A phenylalanine in a loop, with a tryptophan-bearing helix on either side of it in the sequence, marks the site studied here on the chi subunit of DNA polymerase III from Oceanospirillales. The binder was a 119-residue nanobody, numbered sequentially along its chain. All structures and binding effects below were computed, and none was measured.

Target sequence: MTRIDFHILSCTGFNEAAHYVCRLTEKAWAAGHSVLIYCDEDWLQGLDEHLWSFRPDAFVPHHPLSDGETRVNLTCSEDCGGHHDVLISLAHQQPPHFSRFNRLIEVVFEAPELKAAKRAHYRFYQERGYPLQNQRV

Starting nanobody: QVQLVESGGGLVQAGGSLRLSCAASGYTVNDYTHGWYRQAPGKERELVAGILSYTTRTYYADSVKGRFTISRDNAKNTVYLQMNSLKPEDTAVYYCAAVGDTKDTRMYWGQGTQVTVSS

A model of the two together, with the target as the first chain:
């Protein structure tokens, strides 16, 4: 059953949240995991660029899933490719097909519409009995 | 044993061109994602260009887009950085880096090659 974690950031903007998603992705990738990042369409390019350069020594191979499958992909669509390990969601929409994954990380920052969306995601998972944890980061 | 050896650095006038080479041994370059990093004195190291394993998908920093081109020659097991329209602010030590797209997540670095662009 998918383990679901909510990571609650104190930042108010996309750039700081993107940096956090990049650090989280690097950690999972370095530990040998495959990672799919699900995000709003408007955020895809920003996340893609952040992931190349979020730290001076960062080097996480990645690209949009539409360009082919690799260990780290980004998507704004329902397509998950062959990913089934770690799903990171920085999106207003609840990630489709999340139950195919070993772990889902829902990332939320201080933006009213995103917080409302993530609360609805949380209630959905809670009502269905998924293992849930929260942490402030 | 994985090794990366950069060459092709030197002194060049502004507006000139250089091609850096990254000769790889101990692995097949197509199996690894490569990047060119640079570090100017007193500044943090930055990724200027990347090329993904198995594909021709590339990345370029905004400061070099349209001037620099990264490429891979599988027959020579070598990665290149073609640097055109060089500016004094491109002066740095340039490093080749590699990481596998499989279970090998270690990042391998070359020794660096100095590029100096005079005005």
């Amino acid at each position: 059953m998918t383990r679901i974690d909510f990571h609650i950031l104190s930042c108010t903007g996309f750039n700081e949240a993107a940096h956090y998603v990049c650090r989280l992705t690097e950690k999972a990738w370095a530990a040998g995991h495959s990672v799919l990042i699900y995000c709003d369409e408007d955020w895809l390019q920003g996340l893609d660029e952040h992931l190349w350069s979020f730290r001076p020594d960062a080097f996480v191979p990645h690209h949009p899933l539409s360009d082919g499958e690799t260990r780290v992909n980004l998507t704004c669509s329902e397509d998950c490719g062959g990913h089934h390990d770690v799903l990171i969601s920085l999106a207003h929409q609840q990630p489709p097909h999340f139950s195919r994954f070993n772990r889902l990380i829902e990332v939320v920052f201080e933006a009213p519409e995103l917080k409302a969306a993530k609360r609805a995601h949380y209630r959905f998972y809670q009502e269905r009995g998924y293992p849930l944890q929260n942490q402030r980061v | 044993q994985v090794q990366l050896v950069e060459s092709g650095g030197g002194l060049v006038q502004a507006g000139g061109s250089l091609r850096l080479s990254c000769a790889a041994s101990g692995y097949t370059v197509n199996d690894y994602t490569h990047g060119w990093y640079r570090q100017a004195p007193g500044k943090e190291r930055e990724l200027v260009a990347g090329i993904l394993s198995y594909t021709t998908r590339t990345y370029y920093a905004d400061s070099v887009k349209g001037r620099f081109t990264i490429s891979r020659d599988n027959a020579k097991n070598t990665v290149y950085l073609q640097m055109n329209s060089l500016k004094p602010e491109d002066t740095a030590v340039y490093y080749c880096a590699a990481v596998g797209d499989t279970k090998d997540t270690r990042m391998y670095w070359g020794q660096g090659t100095q590029v100096t662009v005079s005005s």

Each design was made from the best so far, called the template, and compared with it. Swaps always refer to the binder.

## Design 1: H34V and T105W

Binder H34, in CDR1, grazed target F59, while T105, in CDR3, packed against target W29 and A30. Together, H34V and T105W were flagged for a predicted loss of affinity. No reliable pose emerged. Tryptophan may have been too bulky against the helix, but the two effects could not be separated.

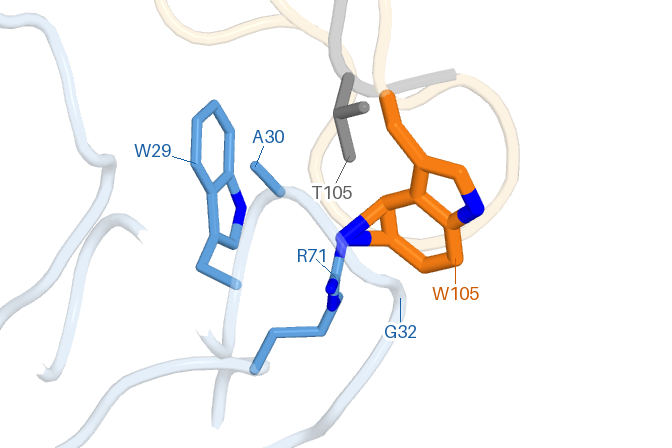
T105W near target W29, A30, G32 and R71, with the old side chain gray, the new one orange and target residues blue. The close-ups each come from a single predicted structure, whose polar contacts are dashed; the description keeps to bonds found in a majority of the models.

## Design 2: T102G

T102G removed a CDR3 side chain from a residue whose backbone hydrogen-bonded to target R71. The predicted affinity roughly equalled the template's, and the swap was not kept. Glycine made the same bond, suggesting that the side chain mattered little.

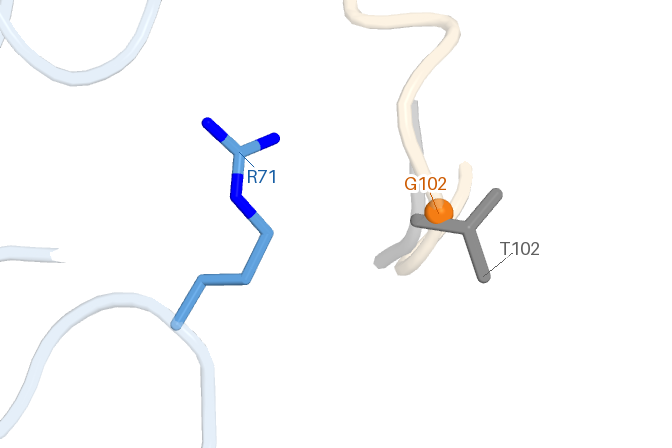
T102G beside target R71.

## Design 3: T105P

T105P alone replaced the threonine resting on target W29 and A30. The computed outcome was a loss of engagement, with no dependable pose. Proline lacks both a hydroxyl and a backbone amide hydrogen, and may have distorted CDR3.

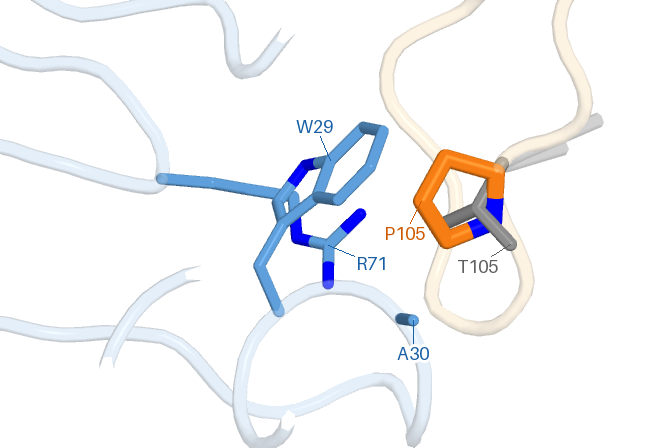
T105P, overlaid on the earlier design's pose, near target W29, A30 and R71.

## Design 4: G100K

G100K added a long, charged side chain where CDR3 brushed target W29 and P61. The swap boosted predicted binding and entered the template. Lysine made no lasting target contact, but binder D101 gained a hydrogen bond to target W29, so the benefit may have come through loop shape.

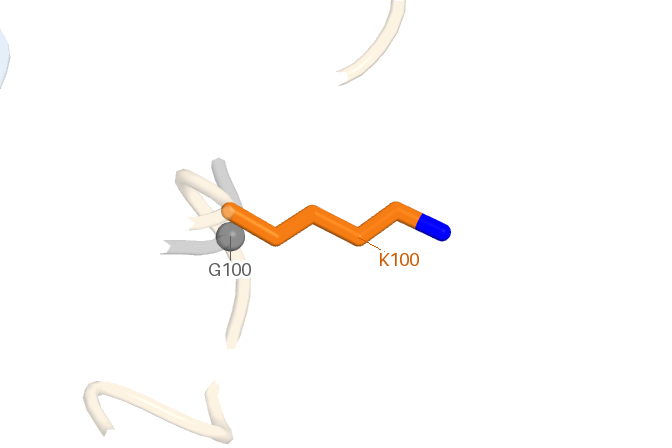
G100K, with no target residue near enough to be drawn.

## Design 5: K103Y

K103Y put an aromatic ring at a CDR3 position that only skimmed target R71. Modelled engagement waned, and the complex could not be placed with confidence. The lysine's slight contact did not explain the loss.

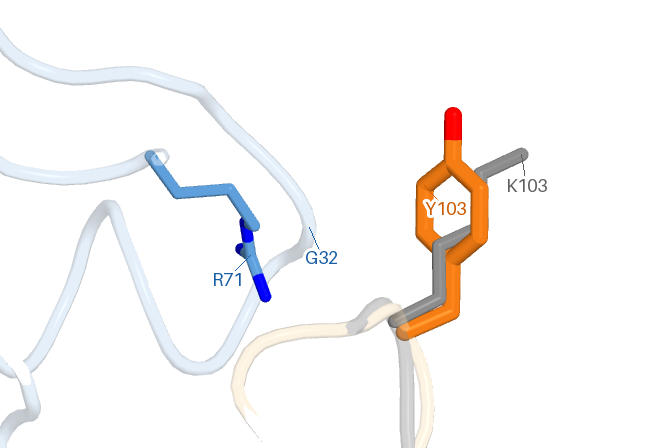
K103Y near target G32 and R71.

## Design 6: A98K and T105V

Binder A98 lay at the margin of target F59, and T105 packed on target W29. The pairing of A98K with T105V was predicted to hurt binding, and gave no trustworthy pose. Lysine may have crowded the base of CDR3, or the threonine hydroxyl may have been missed.

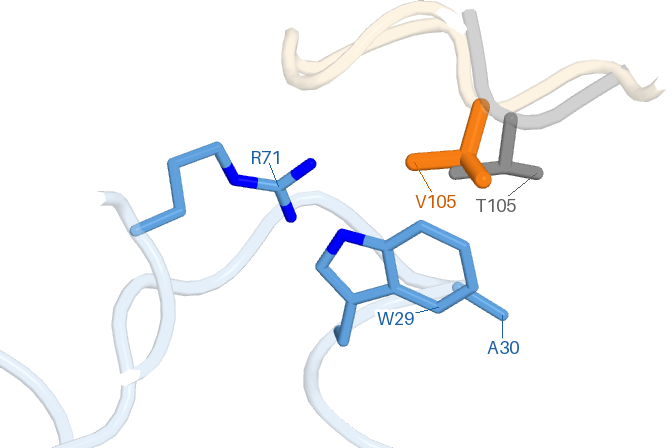
T105V near target W29, A30 and R71.

## Design 7: L52F and Y59D

In CDR2, L52 packed against target W52, P61, H62 and H63, and binder Y59 also leaned on that tryptophan. L52F with Y59D was marked as a likely affinity loss in the model. The pose was unresolved. Aspartate would remove an aromatic contact and bring negative charge near target E49, although the phenylalanine could also have contributed.

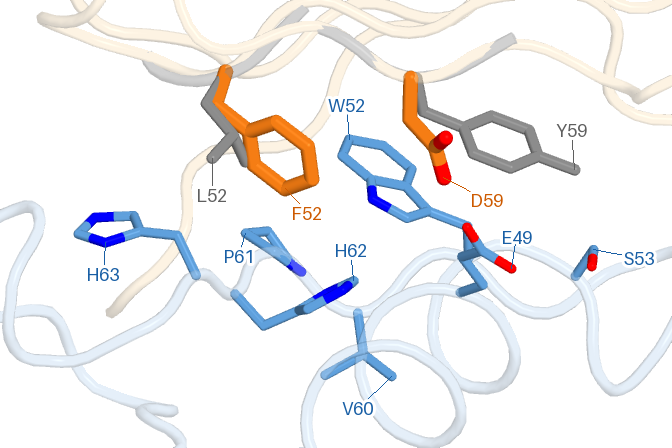
L52F and Y59D, overlaid on the earlier design's pose, near target E49, W52, P61, H62 and H63.

## Design 8: G50K

G50K replaced a CDR2 glycine that lightly touched target W52. Predicted affinity trailed far behind the template's, and no convincing pose was found. The absence of a side chain here probably left room for the target's tryptophan.

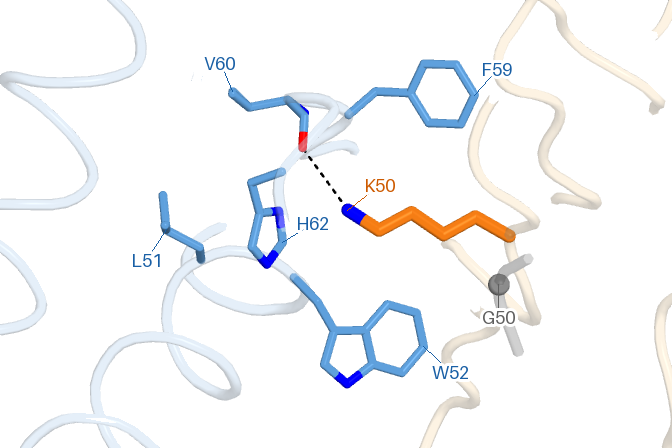
G50K near target W52, F59, V60 and H62.

## Design 9: V99R

V99R altered the CDR3 valine packed against target W29, F59 and P61. The result was a large improvement in computed engagement, and the design became the template. Arginine kept that packing while adding a salt bridge to target E26 and a hydrogen bond to the backbone of target F59. Its long stem and charged tip apparently suited a hydrophobic patch with an acidic edge, despite the like charge of target R55 nearby. Contacts also shifted elsewhere, with binder Y59 reaching target E49.

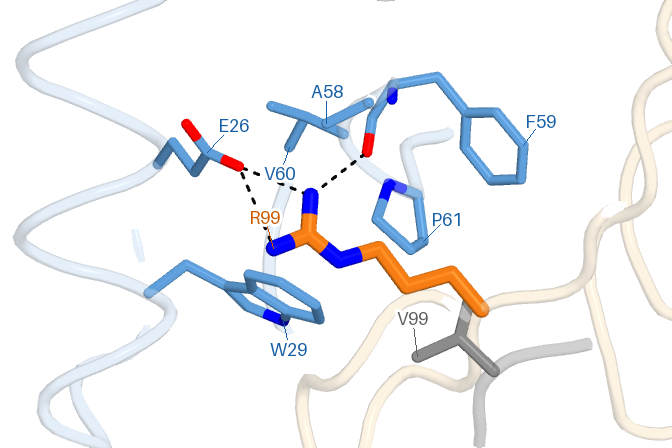
V99R among target E26, W29, F59 and P61.

## Design 10: T55N and Y59H

In CDR2, T55 grazed target H63, while Y59 packed on target E49 and W52. T55N and Y59H left predicted binding about where it was and were set aside. Histidine preserved the packing, as another flat ring might, and asparagine hydrogen-bonded to target D67 without evident net benefit.

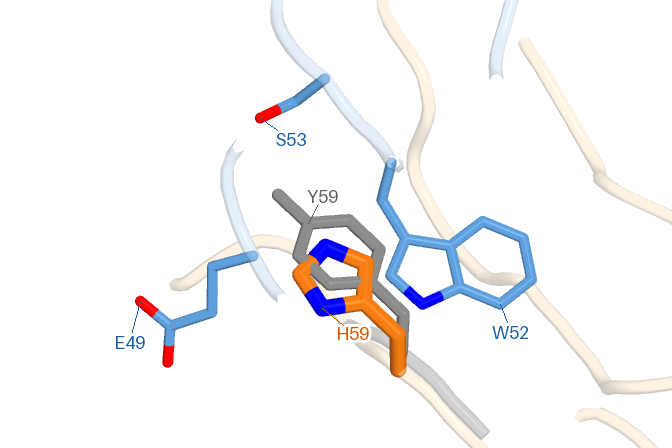
Y59H beside target E49, W52 and S53.

## Design 11: D101E

D101E lengthened a CDR3 aspartate that hydrogen-bonded to target W29 and held target R71 through packing, a salt bridge and a bond to its backbone. Modelled engagement persisted essentially unchanged, so aspartate stayed. Glutamate packed on target P61 and T70 instead, suggesting that the polar contacts were replaceable.

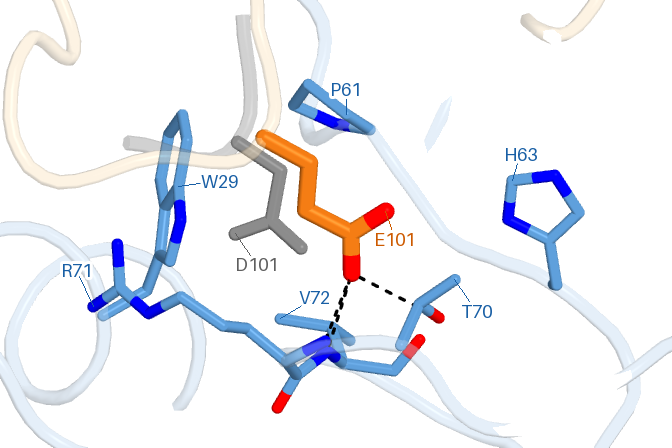
D101E near target W29, P61, T70 and R71.

## Design 12: L52A

L52A shortened the CDR2 leucine lying against target W52, H62 and H63. The swap was predicted to help binding and was carried forward. Alanine only brushed those residues, but binder R57 formed a salt bridge with target D48, and framework Y37 packed on target D57. The smaller residue may have let its neighbours settle more favourably.

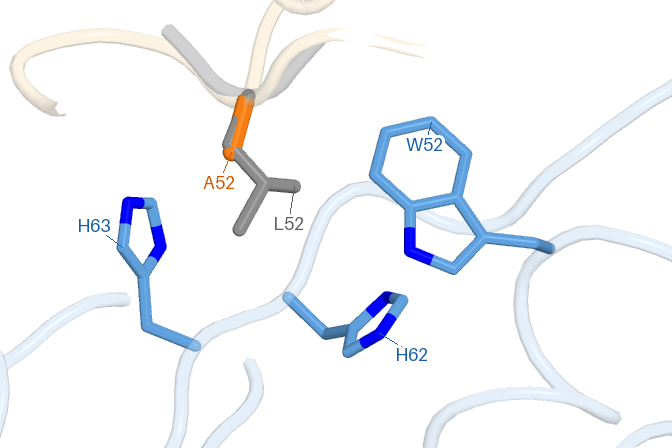
L52A facing target W52, H62 and H63.

## Design 13: T55S and K100G

Binder T55 skimmed target H63 and D67, and K100 skimmed target W29 and P61. T55S with K100G, which restored the original glycine, registered a predicted affinity gain, and both joined the template. Each new residue remained peripheral, while binder T33 regained packing on target P61. Neither swap could be credited alone, but the lysine's earlier advantage seemed to depend on context.

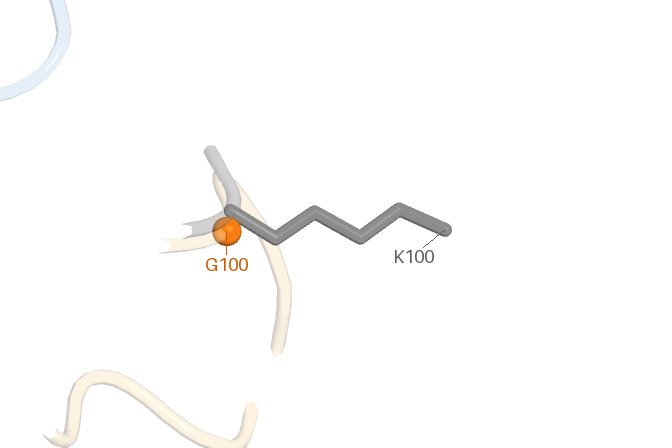
K100G, with no target residue within drawing distance.

## Design 14: R99S

R99S removed the arginine that spanned target W29, F59 and P61 and paired with target E26. The computed affinity fell far short of the template's. Serine still packed on target F59 and P61 but lost the salt bridge, the backbone hydrogen bond and the tryptophan contact. As with valine, a short side chain apparently could not serve the whole patch.

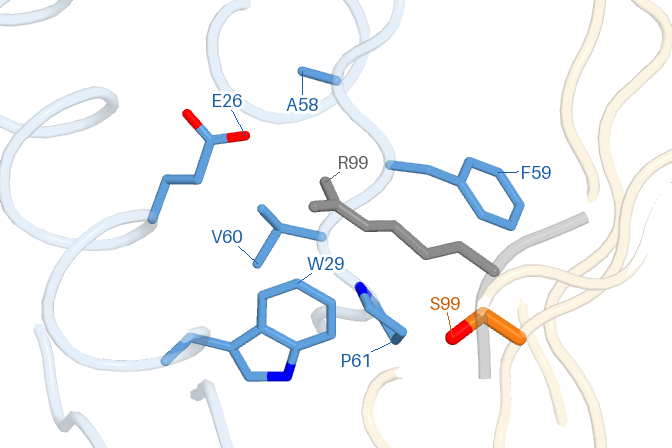
R99S near target E26, W29, F59 and P61.

## Design 15: T33L

T33L enlarged the CDR1 threonine packed against target W52, F59 and P61. The outcome was a large loss of predicted engagement. Leucine touched the same residues, but the salt bridge from binder R99 to target E26 disappeared, as did binder Y59's packing on target E49. Extra bulk at the centre probably shifted the nanobody on the site.

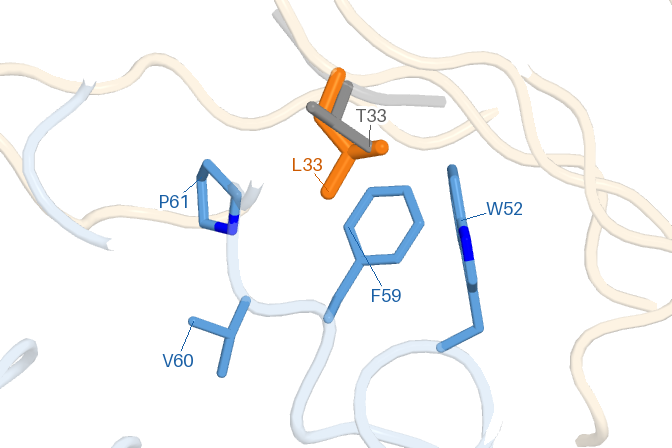
T33L against target W52, F59, V60 and P61.

## Design 16: D101N and T102V

Binder D101 bonded to target W29 and R71, and the backbone of T102 to the same arginine. D101N with T102V left modelled binding much as it was, and neither was retained. Asparagine gave up the salt bridge but hydrogen-bonded to target W29 and T70, while valine kept the backbone bond. Charge at binder position 101 again appeared to contribute little through direct pairing.

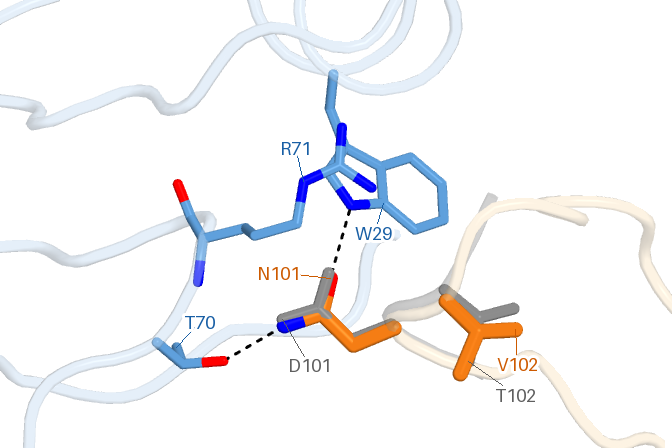
D101N and T102V near target W29, T70 and R71.

## Design 17: T33A and A52Y

Binder T33 packed on target W52, F59 and P61, and binder A52 on the tryptophan. With T33A and A52Y, predicted engagement held about level, and the template stood. Alanine retained only target F59, whereas tyrosine packed on target W52, H62 and H63 and hydrogen-bonded to target D48 and W52. Gains at one position may have offset losses at the other, so bulk at binder position 52 was not excluded outright.

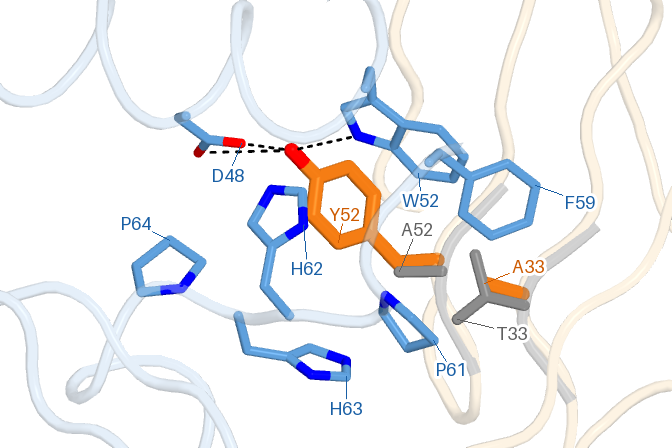
A52Y and T33A near target D48, W52, F59, P61, H62 and H63.

## Design 18: R57Q

R57Q neutralised the CDR2 arginine that formed salt bridges with target D48 and D67 and packed on target P64. The swap was predicted to weaken binding. Glutamine hydrogen-bonded to target D48 and W52, but the bridges were lost, along with that between binder R99 and target E26. This acidic edge seemed to need a positive partner.

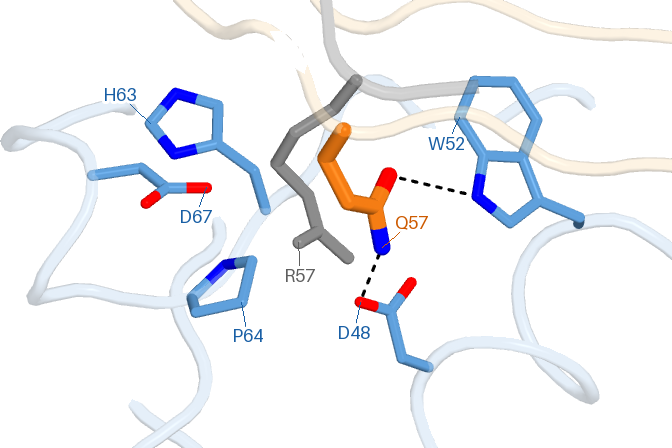
R57Q near target D48, W52, H63, P64 and D67.

## What the target favoured

The best design overall was design 13, which differed from the start by L52A, T55S and V99R. It had a confidently modelled interface and far stronger predicted binding than the starting nanobody.

Final nanobody: QVQLVESGGGLVQAGGSLRLSCAASGYTVNDYTHGWYRQAPGKERELVAGIASYSTRTYYADSVKGRFTISRDNAKNTVYLQMNSLKPEDTAVYYCAARGDTKDTRMYWGQGTQVTVSS

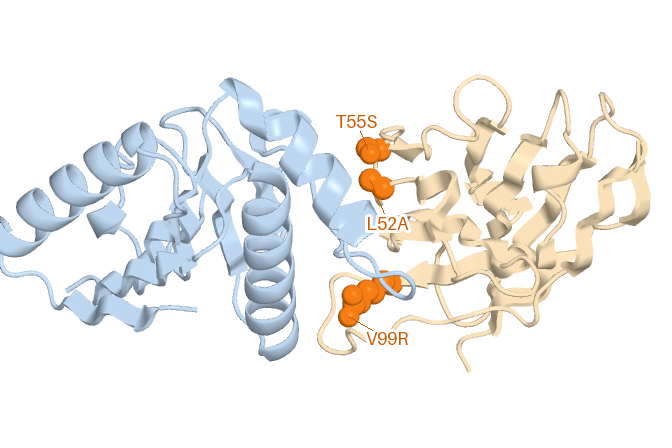
The final complex, with the target pale blue, the binder pale orange and the side chains that differ from the start as orange spheres.

The predictions favoured a binder that covered the hydrophobic surface of target W29, W52, F59 and P61 and met its acidic edges with arginines. Binder R99 combined packing with a salt bridge to target E26, and binder R57 paired with target D48 and D67. Between them, compact residues were preferred: threonine at binder position 33, glycine at 50 and alanine at 52, although tyrosine at 52 was tolerated alongside alanine at 33. A ring at binder position 59 suited target W52, and every design that replaced binder T105, beside target W29, fared worse.

Binder positions 101 and 102 were permissive, with the latter contributing through its backbone. The predictions argued against shortening or neutralising either arginine, crowding the centre with leucine at 33 or lysine at 50, and placing proline at 105 or tyrosine at 103.